# Swapping antibody side chains against a DUF2452 protein

A lysine stands on a helix with glutamates on either side, a positive charge in an acidic neighborhood. It belongs to our target, a DUF2452 domain-containing protein from a marine metagenome, and the binder facing it is an antibody Fv.

Target sequence: MTAMEHHANKQIESLKEQAKVLVKQAEEIKERVELAYLINNAKFGFKPVLLKTYYLYKKEETLILSLIAPTEWDSPYGECVAKVRQLGDSTWEKVKEDGKG

Starting design: VH: DVQLQESGPSLVKPSQTLSLTCSVTGDSVSSGDWSWIRKFPGNRLEYMGYVYGRIGTIYNPSLKSRISITRDTSKNQYYLDLNSVTTEDTATYYCANRKGEYWGQGTLVTVSA VL: DIVLTQSPATLSVTPGNSVSLSCRASQSVLIFLHWYQQKSHESPRLLIKAALLLESGIPSRFSGSGSGTDFTLSINSVETEDFGMYFCQQDAFLPATFGGGTKLEIK

Structure prediction before any mutation:
């Protein structure tokens, strides 16, 4: 009786931890949609290639999408605020840099 | 820990711009997502919009023609500007992080002639 | 906009008894439904996120359940400090929206 209750409680706690992981994954998907919403207002005169990396620059309230990395030029469009790529479902995701969280 | 505090006028005349400041301590305004929410008389809450990191701002469409949320990283503050207010904008205004984990105390703003 | 309908509007309970508060969405919000408590003269306090995850520092007598369109906040053995307003909030779709609230009051 007590041993069965202990095992059941441990199984429930493991399922709770799995649920936290699934919620985090769902939140990441929602963030891709939000990022796509913002990028739809950015300036660019090209059609993005799927899964290709682009750089998002911001000057004042203007977002500009460019292929050129911030290390490759002195940007005329302000600071690079994100490194992004478009996915097949037309959402966008941030590309994380090594050594950053 | 993270603390937020609203400041600004408690009375604004119709047709003017309502301007509020949120002061953030314990976290950087430049790296987080920060929102404005208001509570009308009668306990109706409205999510006004939020700043998404350094990338941009997402506004409630019902307010998009009138609302601006901006930030000043050197002061660690972010701001609400709501243009062309009417008495229907009378509410308690809250700043909060986007996830709702930290809230300011709220500030009542009355719009009255 | 997603409409969240909370019921009942007012719920009277004797301390020690258990209650359930309902939140119903006009369309599926998946798991992106959050519960807040607001006492008089205080700011909202996040209790439950993503329908079921209890926030740090929130007593275990609070629990959340549901997905899609039907959500429930349960309070086992209500304590006097639990009286106040309870709001559900969704952020699955823009704009994020809140329910109209349930007032939990002493019977």
């Amino acid at each position: 009786m007590t041993a069965m209750e202990h095992h059941a409680n441990k199984q429930i706690e493991s399922l709770k931890e799995q649920a936290k992981v699934l919620v985090k994954q769902a939140e990441e998907i929602k963030e891709r949609v939000e990022l796509a919403y913002l990028i739809n207002n950015a300036k660019f005169g090209f059609k993005p290639v799927l899964l290709k990396t682009y750089y998002l620059y911001k000057k004042e309230e203007t977002l500009i999408l460019s292929l050129i990395a911030p290390t490759e030029w002195d940007s005329p469009y302000g600071e690079c605020v994100a490194k992004v790529r478009q996915l097949g479902d037309s959402t966008w995701e941030k590309v994380k840099e090594d050594g950053k969280g | 820990d993270v603390q937020l505090q609203e400041s600004g006028p408690s009375l604004v005349k119709p047709s003017q711009t309502l301007s509020l400041t949120c002061s953030v301590t314990g976290d950087s305004v430049s790296s987080g997502d920060w929102s404005w929410i208001r509570k009308f008389p009668g306990n109706r809450l409205e999510y006004m919009g939020y700043v998404y990191g350094r990338i941009g701002t997402i506004y409630n469409p019902s307010l998009k023609s009138r609302i601006s949320i901006t930030r000043d990283t050197s002061k660690n503050q972010y701001y609400l500007d709501l243009n062309s207010v009417t008495t229907e904008d009378t509410a308690t205004y809250y700043c909060a992080n986007r996830k709702g984990e930290y809230w300011g105390q709220g500030t009542l703003v009355t719009v009255s002639a | 906009d997603i409409v969240l309908t909370q019921s009942p509007a007012t719920l009277s309970v004797t301390p020690g008894n258990s209650v359930s508060l309902s939140c119903r969405a006009s369309q599926s919000v998946l798991i992106f439904l959050h519960w807040y408590q607001q006492k008089s003269h205080e700011s909202p306090r996040l209790l439950i996120k993503a329908a079921l995850l209890l926030e740090s520092g929130i007593p275990s007598r609070f629990s959340g359940s549901g997905s899609g369109t039907d959500f429930t906040l349960s309070i086992n053995s209500v304590e006097t400090e639990d009286f106040g307003m309870y709001f559900c909030q969704q952020d699955a779709f823009l704009p994020a929206t809140f329910g109209g609230g349930t007032k939990l009051e002493i019977k």

All structures and outcomes here are computational predictions, not measurements. Numbering runs sequentially along each chain. Antibody residues are always marked heavy or light, and unmarked residues are the target's.

That lysine is K30, and it begins paired with light D91. Light F32 lies along the same helix, while heavy CDR-H2 reaches toward L38 and the strands carrying L56, L63 and V81. Each trial modifies the running best, initially the starting design.

Trial 1. True or false: heavy Y50K with light I31R would favor binding. Prediction: false, binding is about the same. Heavy position 50 trades a hydrogen bond to E34 for a salt bridge, while light position 31 loses its contact with V23. The effects may cancel, or both may be small. The starting design stays.

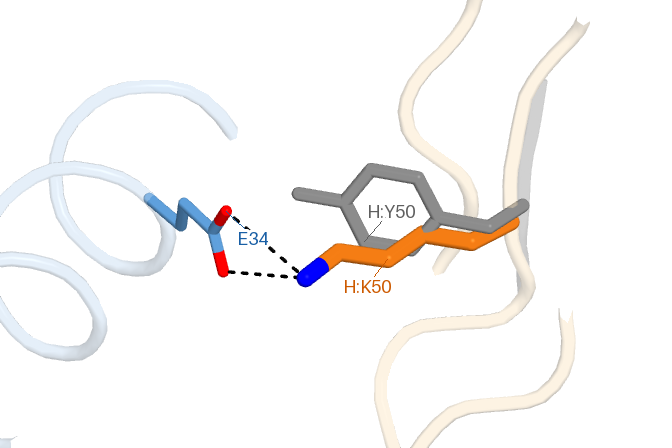
Heavy Y50K beside E34, with the old side chain gray, the new one orange and target residues blue. Only one of the repeated predictions is pictured each time, with dashes for its possible hydrogen bonds; only those that persist from model to model count as bonds in the text.

Trial 2. Is heavy Y50N with light F32L/L94D a gain-of-affinity change? Prediction: no, it reduces affinity. Heavy N50 drops the hydrogen bond to E34. Light F32 covers A26, E27 and K30, but leucine reaches only A26. Light D94 forms a salt bridge with K30 as light D91 loses its own, and it sits near the like-charged E34. These swaps are discarded.

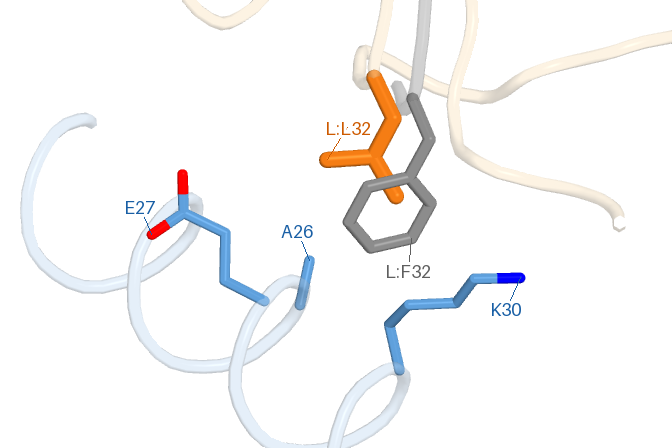
Light F32L with target A26, E27 and K30.

Trial 3. So if I introduce heavy Y52S/I58V and light D91N, does binding go down? Prediction: yes, it drops sharply. No reliable pose emerges, so only the old contacts offer clues. Serine lacks the ring that heavy Y52 lays against L38 and K94, and asparagine lacks the charge that light D91 offers K30. Heavy I58 only grazes the target to begin with.

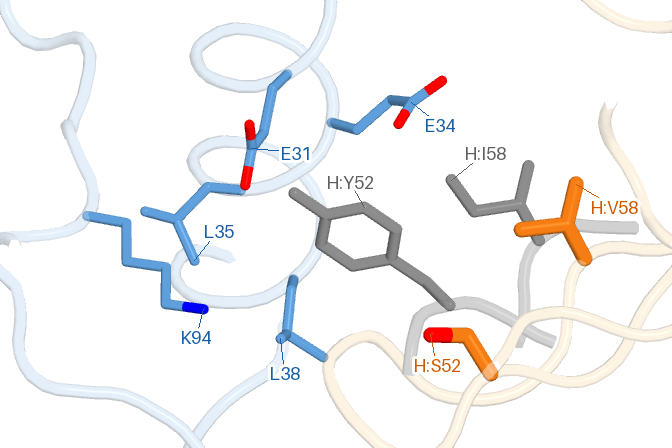
Heavy Y52S/I58V with target E31, E34, L35, L38 and K94.

Trial 4. Is binding better after heavy G56Q and light L94M, or not? Prediction: better, yes. Glycine hardly meets the target, whereas glutamine rests against L38 and hydrogen-bonds to K58. The backbone of heavy I55 also bonds to K58, although heavy Y50 lets go of E34. Light M94 makes no stable contact, so the glutamine seems the likelier contributor. Both swaps enter the running best.

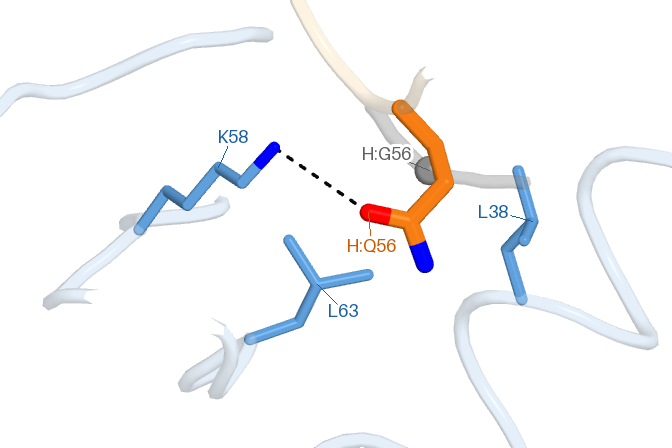
Heavy G56Q with target L38, K58 and L63.

Trial 5. Should the heavy R54K/Q56I variant be considered a downgrade? Prediction: yes, a downgrade. Heavy K54 only brushes V81, giving up arginine's salt bridge to E79 and hydrogen bond to the C80 backbone. Heavy I56 still meets L38, but its hydrocarbon side chain cannot hydrogen-bond to K58. Either loss could matter, and neither swap is kept.

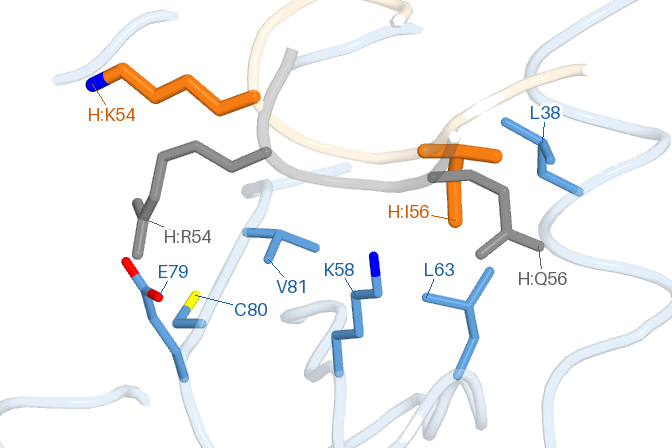
Heavy R54K/Q56I with target L38, K58, E79, C80 and V81.

Trial 6. True or false: heavy Y52R with light K49I would favor binding. Prediction: false, it would disfavor binding. Heavy R52 leaves L38 and K94 for a salt bridge with E34, while heavy R98 switches from E34 to E31. Heavy I55 slips off L56 and L63, and light position 49 loses its faint contact with E27. The new charge pairs apparently fail to repay the lost packing.

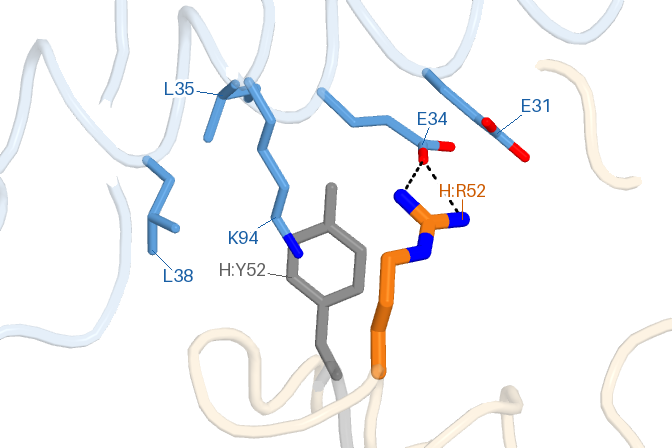
Heavy Y52R with target E34, L38 and K94.

Trial 7. Is heavy R54K with light A92V/P95I a gain-of-affinity change? Prediction: yes, affinity improves. This time heavy K54 holds both E79 and V81. Light V92 only skims K30 and light I95 has no stable partner, but their neighbors engage: light F93 settles against E34 and Y37, and the light M94 backbone bonds to E34. The light swaps may reshape CDR-L3, though no swap is tested alone. All three carry forward.

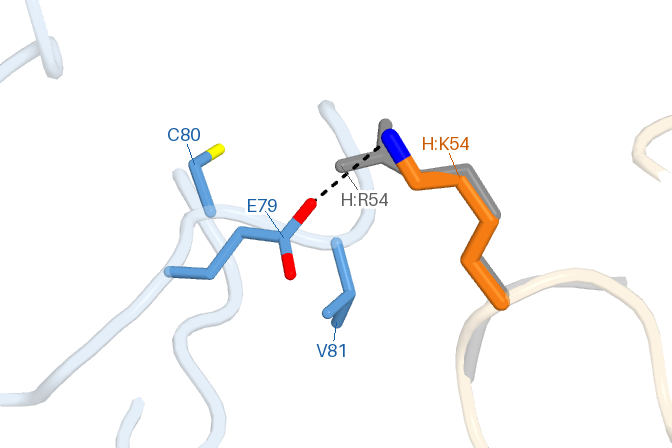
Heavy R54K with target E79, C80 and V81.

Trial 8. So if I introduce heavy K54R/Q56G and light V92G, does binding go down? Prediction: yes, it drops. Heavy R54 bonds to the C80 backbone but misses E79, heavy G56 gives up L38, and light F93 moves from E34 and Y37 to V33. Glycine allows more backbone freedom, which may loosen both loops. The running best is unchanged.

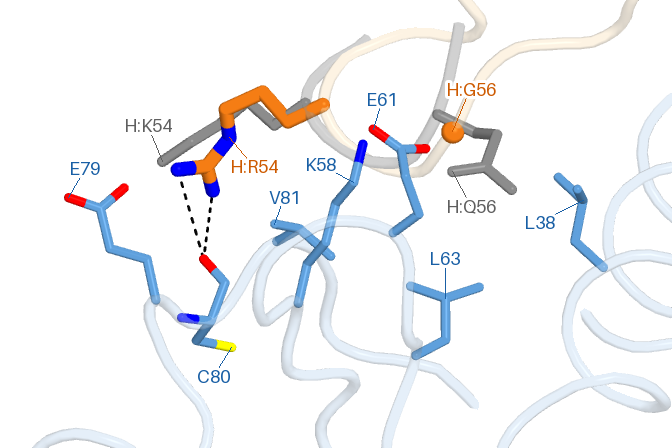
Heavy K54R/Q56G with target L38, K58, E79, C80 and V81.

Trial 9. Is binding better after heavy Y52F and light F32A/D91Y, or not? Prediction: not better, much worse. Heavy F52 keeps L38, which points suspicion at the light chain. Light A32 is too short to cover the helix. Light Y91 reaches E27 and K30, but cannot replace aspartate's salt bridge.

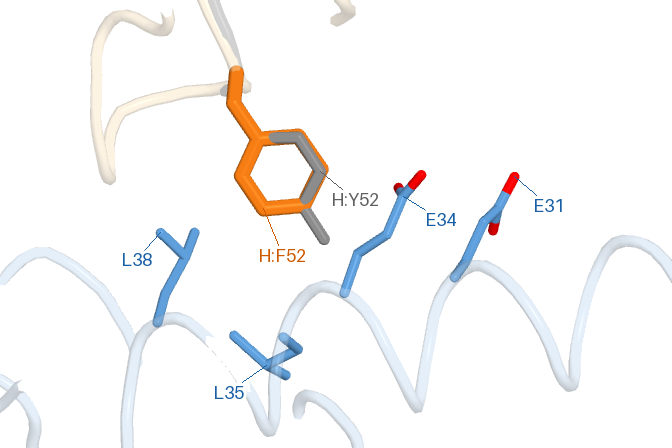
Heavy Y52F with target E31, E34, L35 and L38.

Trial 10. Does heavy I55T with light F32L count as a downgrade? Prediction: yes, a large one. The complex has no trustworthy pose. Heavy I55 normally nestles among L56, L63 and A82, a greasy patch that probably suits the smaller, polar threonine poorly. The light F32 ring disappears too, so the cause may be shared.

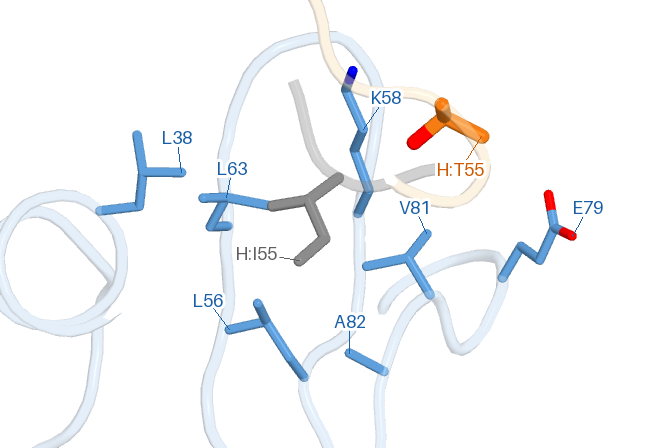
Heavy I55T, overlaid on the earlier design's pose, with target L56, L63, V81 and A82.

Trial 11. True or false: heavy R98I with light M94K would favor binding. Prediction: false, it would strongly disfavor binding. Heavy I98 removes a positive charge from beside K30, but also the salt bridge to E34. Light M94, by now lying across E34, Y37 and L38, becomes a lysine with no lasting contact. An acidic neighbor seems insufficient to hold lysine on this partly hydrophobic surface.

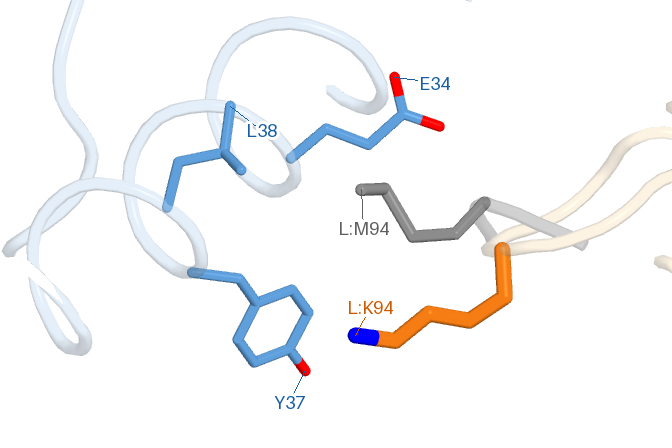
Light M94K with target E34, Y37 and L38.

Trial 12. Is heavy G53D/G100L a gain-of-affinity change? Prediction: yes, affinity improves. Neither glycine has a stable target contact. Heavy D53 adds a salt bridge to K94, a plausible source of the gain. Heavy L100 stays off the target but may act indirectly, since heavy R98 no longer crowds the like-charged K30. Both swaps join the running best.

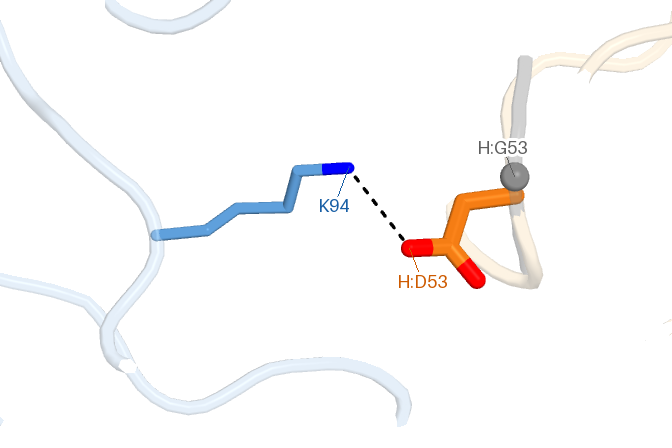
Heavy G53D with target K94.

Trial 13. So if I introduce light F32A/D91M/F93I, does binding go down? Prediction: yes, steeply. Light I93 preserves the contacts with E34 and Y37. However, light A32 abandons A26 and E27, and light M91 retains the backbone hydrogen bond to K30 without the salt bridge. As in trial 9, losing both ring and charge around K30 looks costly.

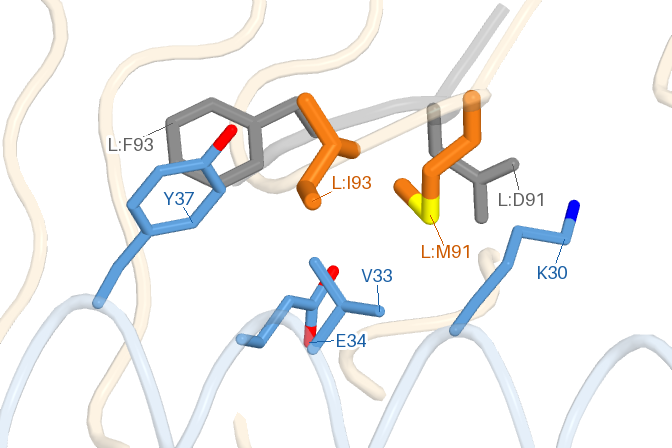
Light D91M/F93I with target K30, V33, E34 and Y37.

Trial 14. Is binding better after heavy Q56G and light M94L, or not? Prediction: no, far worse. Heavy G56 loses the hydrogen bond to K58, as does the heavy I55 backbone. Light L94 keeps touching E34 and Y37 but loses L38 and its backbone bond, and light F93 lifts off the helix. Undoing trial 4 thus appears to weaken both loops.

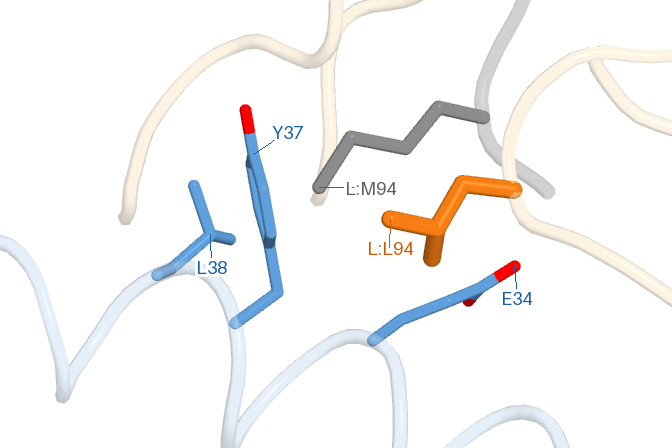
Light M94L with target E34, Y37 and L38.

Trial 15. Should heavy I55L with light M94F be considered a downgrade? Prediction: yes, a downgrade. Light F94 reproduces methionine's contacts, although light F93 leaves Y37. Heavy L55 keeps V81 and picks up L38, but loses L56, L63, A82 and the backbone bond to K58, while heavy K54 releases E79. Leucine is as greasy as isoleucine, so branching may matter here.

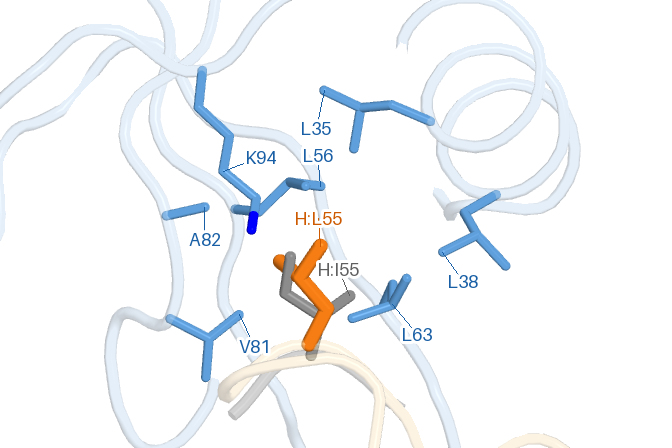
Heavy I55L with target L38, L56, L63, V81 and A82.

Trial 16. True or false: heavy K54R/I55S/R98L would favor binding. Prediction: false, it would greatly disfavor binding. No dependable pose is found. Serine offers little to the hydrophobic patch, and leucine cannot replace the salt bridge from heavy R98 to E34. Those are likelier causes than heavy R54, which earlier designs accommodate.

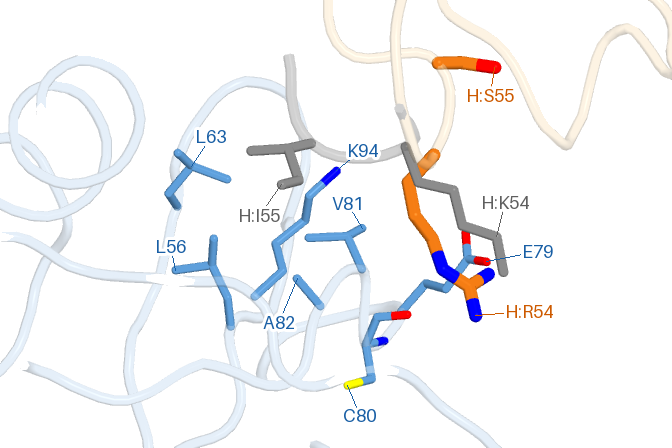
Heavy K54R/I55S, overlaid on the earlier design's pose, with target L56, L63, E79, V81 and A82.

Trial 17. Is heavy R98Y with light D91E a gain-of-affinity change? Prediction: no, affinity falls substantially. Heavy Y98 hydrogen-bonds to K30 but forfeits the E34 salt bridge. Light E91 still pairs with K30, yet its longer side chain brings negative charge close to E27. Light F93 and light M94 also lose Y37 and L38, respectively.

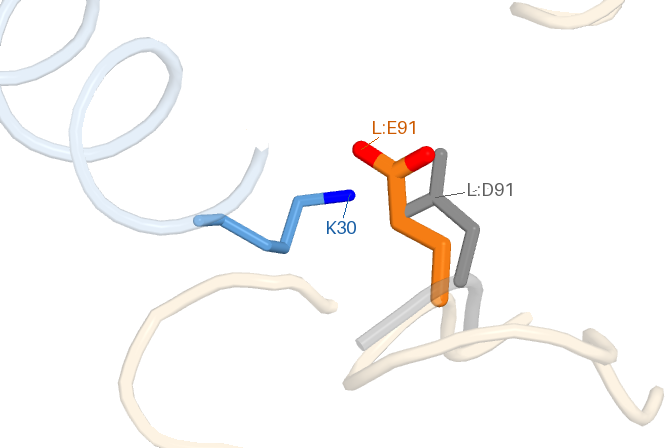
Light D91E with target K30.

The overall best is the trial 12 design, carrying heavy G53D/R54K/G56Q/G100L and light A92V/L94M/P95I. It is predicted to bind far better than the start, with moderate confidence in the modelled interface.

Final design: VH: DVQLQESGPSLVKPSQTLSLTCSVTGDSVSSGDWSWIRKFPGNRLEYMGYVYDKIQTIYNPSLKSRISITRDTSKNQYYLDLNSVTTEDTATYYCANRKLEYWGQGTLVTVSA VL: DIVLTQSPATLSVTPGNSVSLSCRASQSVLIFLHWYQQKSHESPRLLIKAALLLESGIPSRFSGSGSGTDFTLSINSVETEDFGMYFCQQDVFMIATFGGGTKLEIK

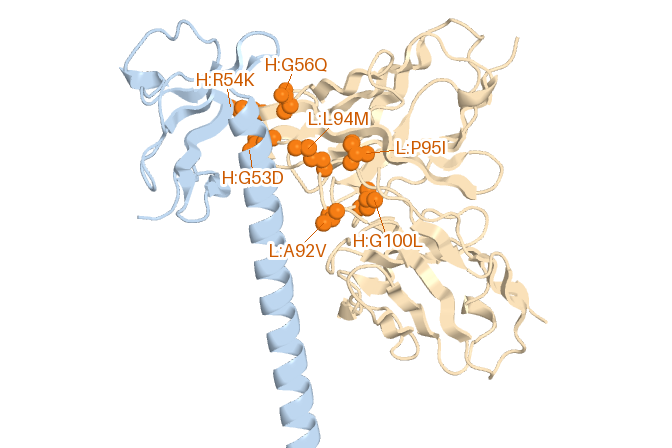
The final complex, with the target pale blue, the binder pale orange and side chains that differ from the start as orange spheres.

What does this target want? Every trial combines swaps, so preferences at single positions are inferences. On the strands, the predictions favor isoleucine at heavy 55 against L56, L63, V81 and A82. Around it they favor matched polar partners: aspartate at heavy 53 for K94, a positive side chain at heavy 54 for E79, and glutamine at heavy 56 for K58.

Along the helix, they favor the light F32 ring, a short acid at light 91 for K30, and arginine at heavy 98 for E34. Hydrophobic bulk at light 93 and 94 covers the area around Y37, and heavy Y52 covers L38.

They disfavor small polar residues at heavy 55, glycine at heavy 56, shrinking light F32, and removing the charge at light 91 or heavy 98. Above all, avoid buying a new salt bridge at the cost of existing packing.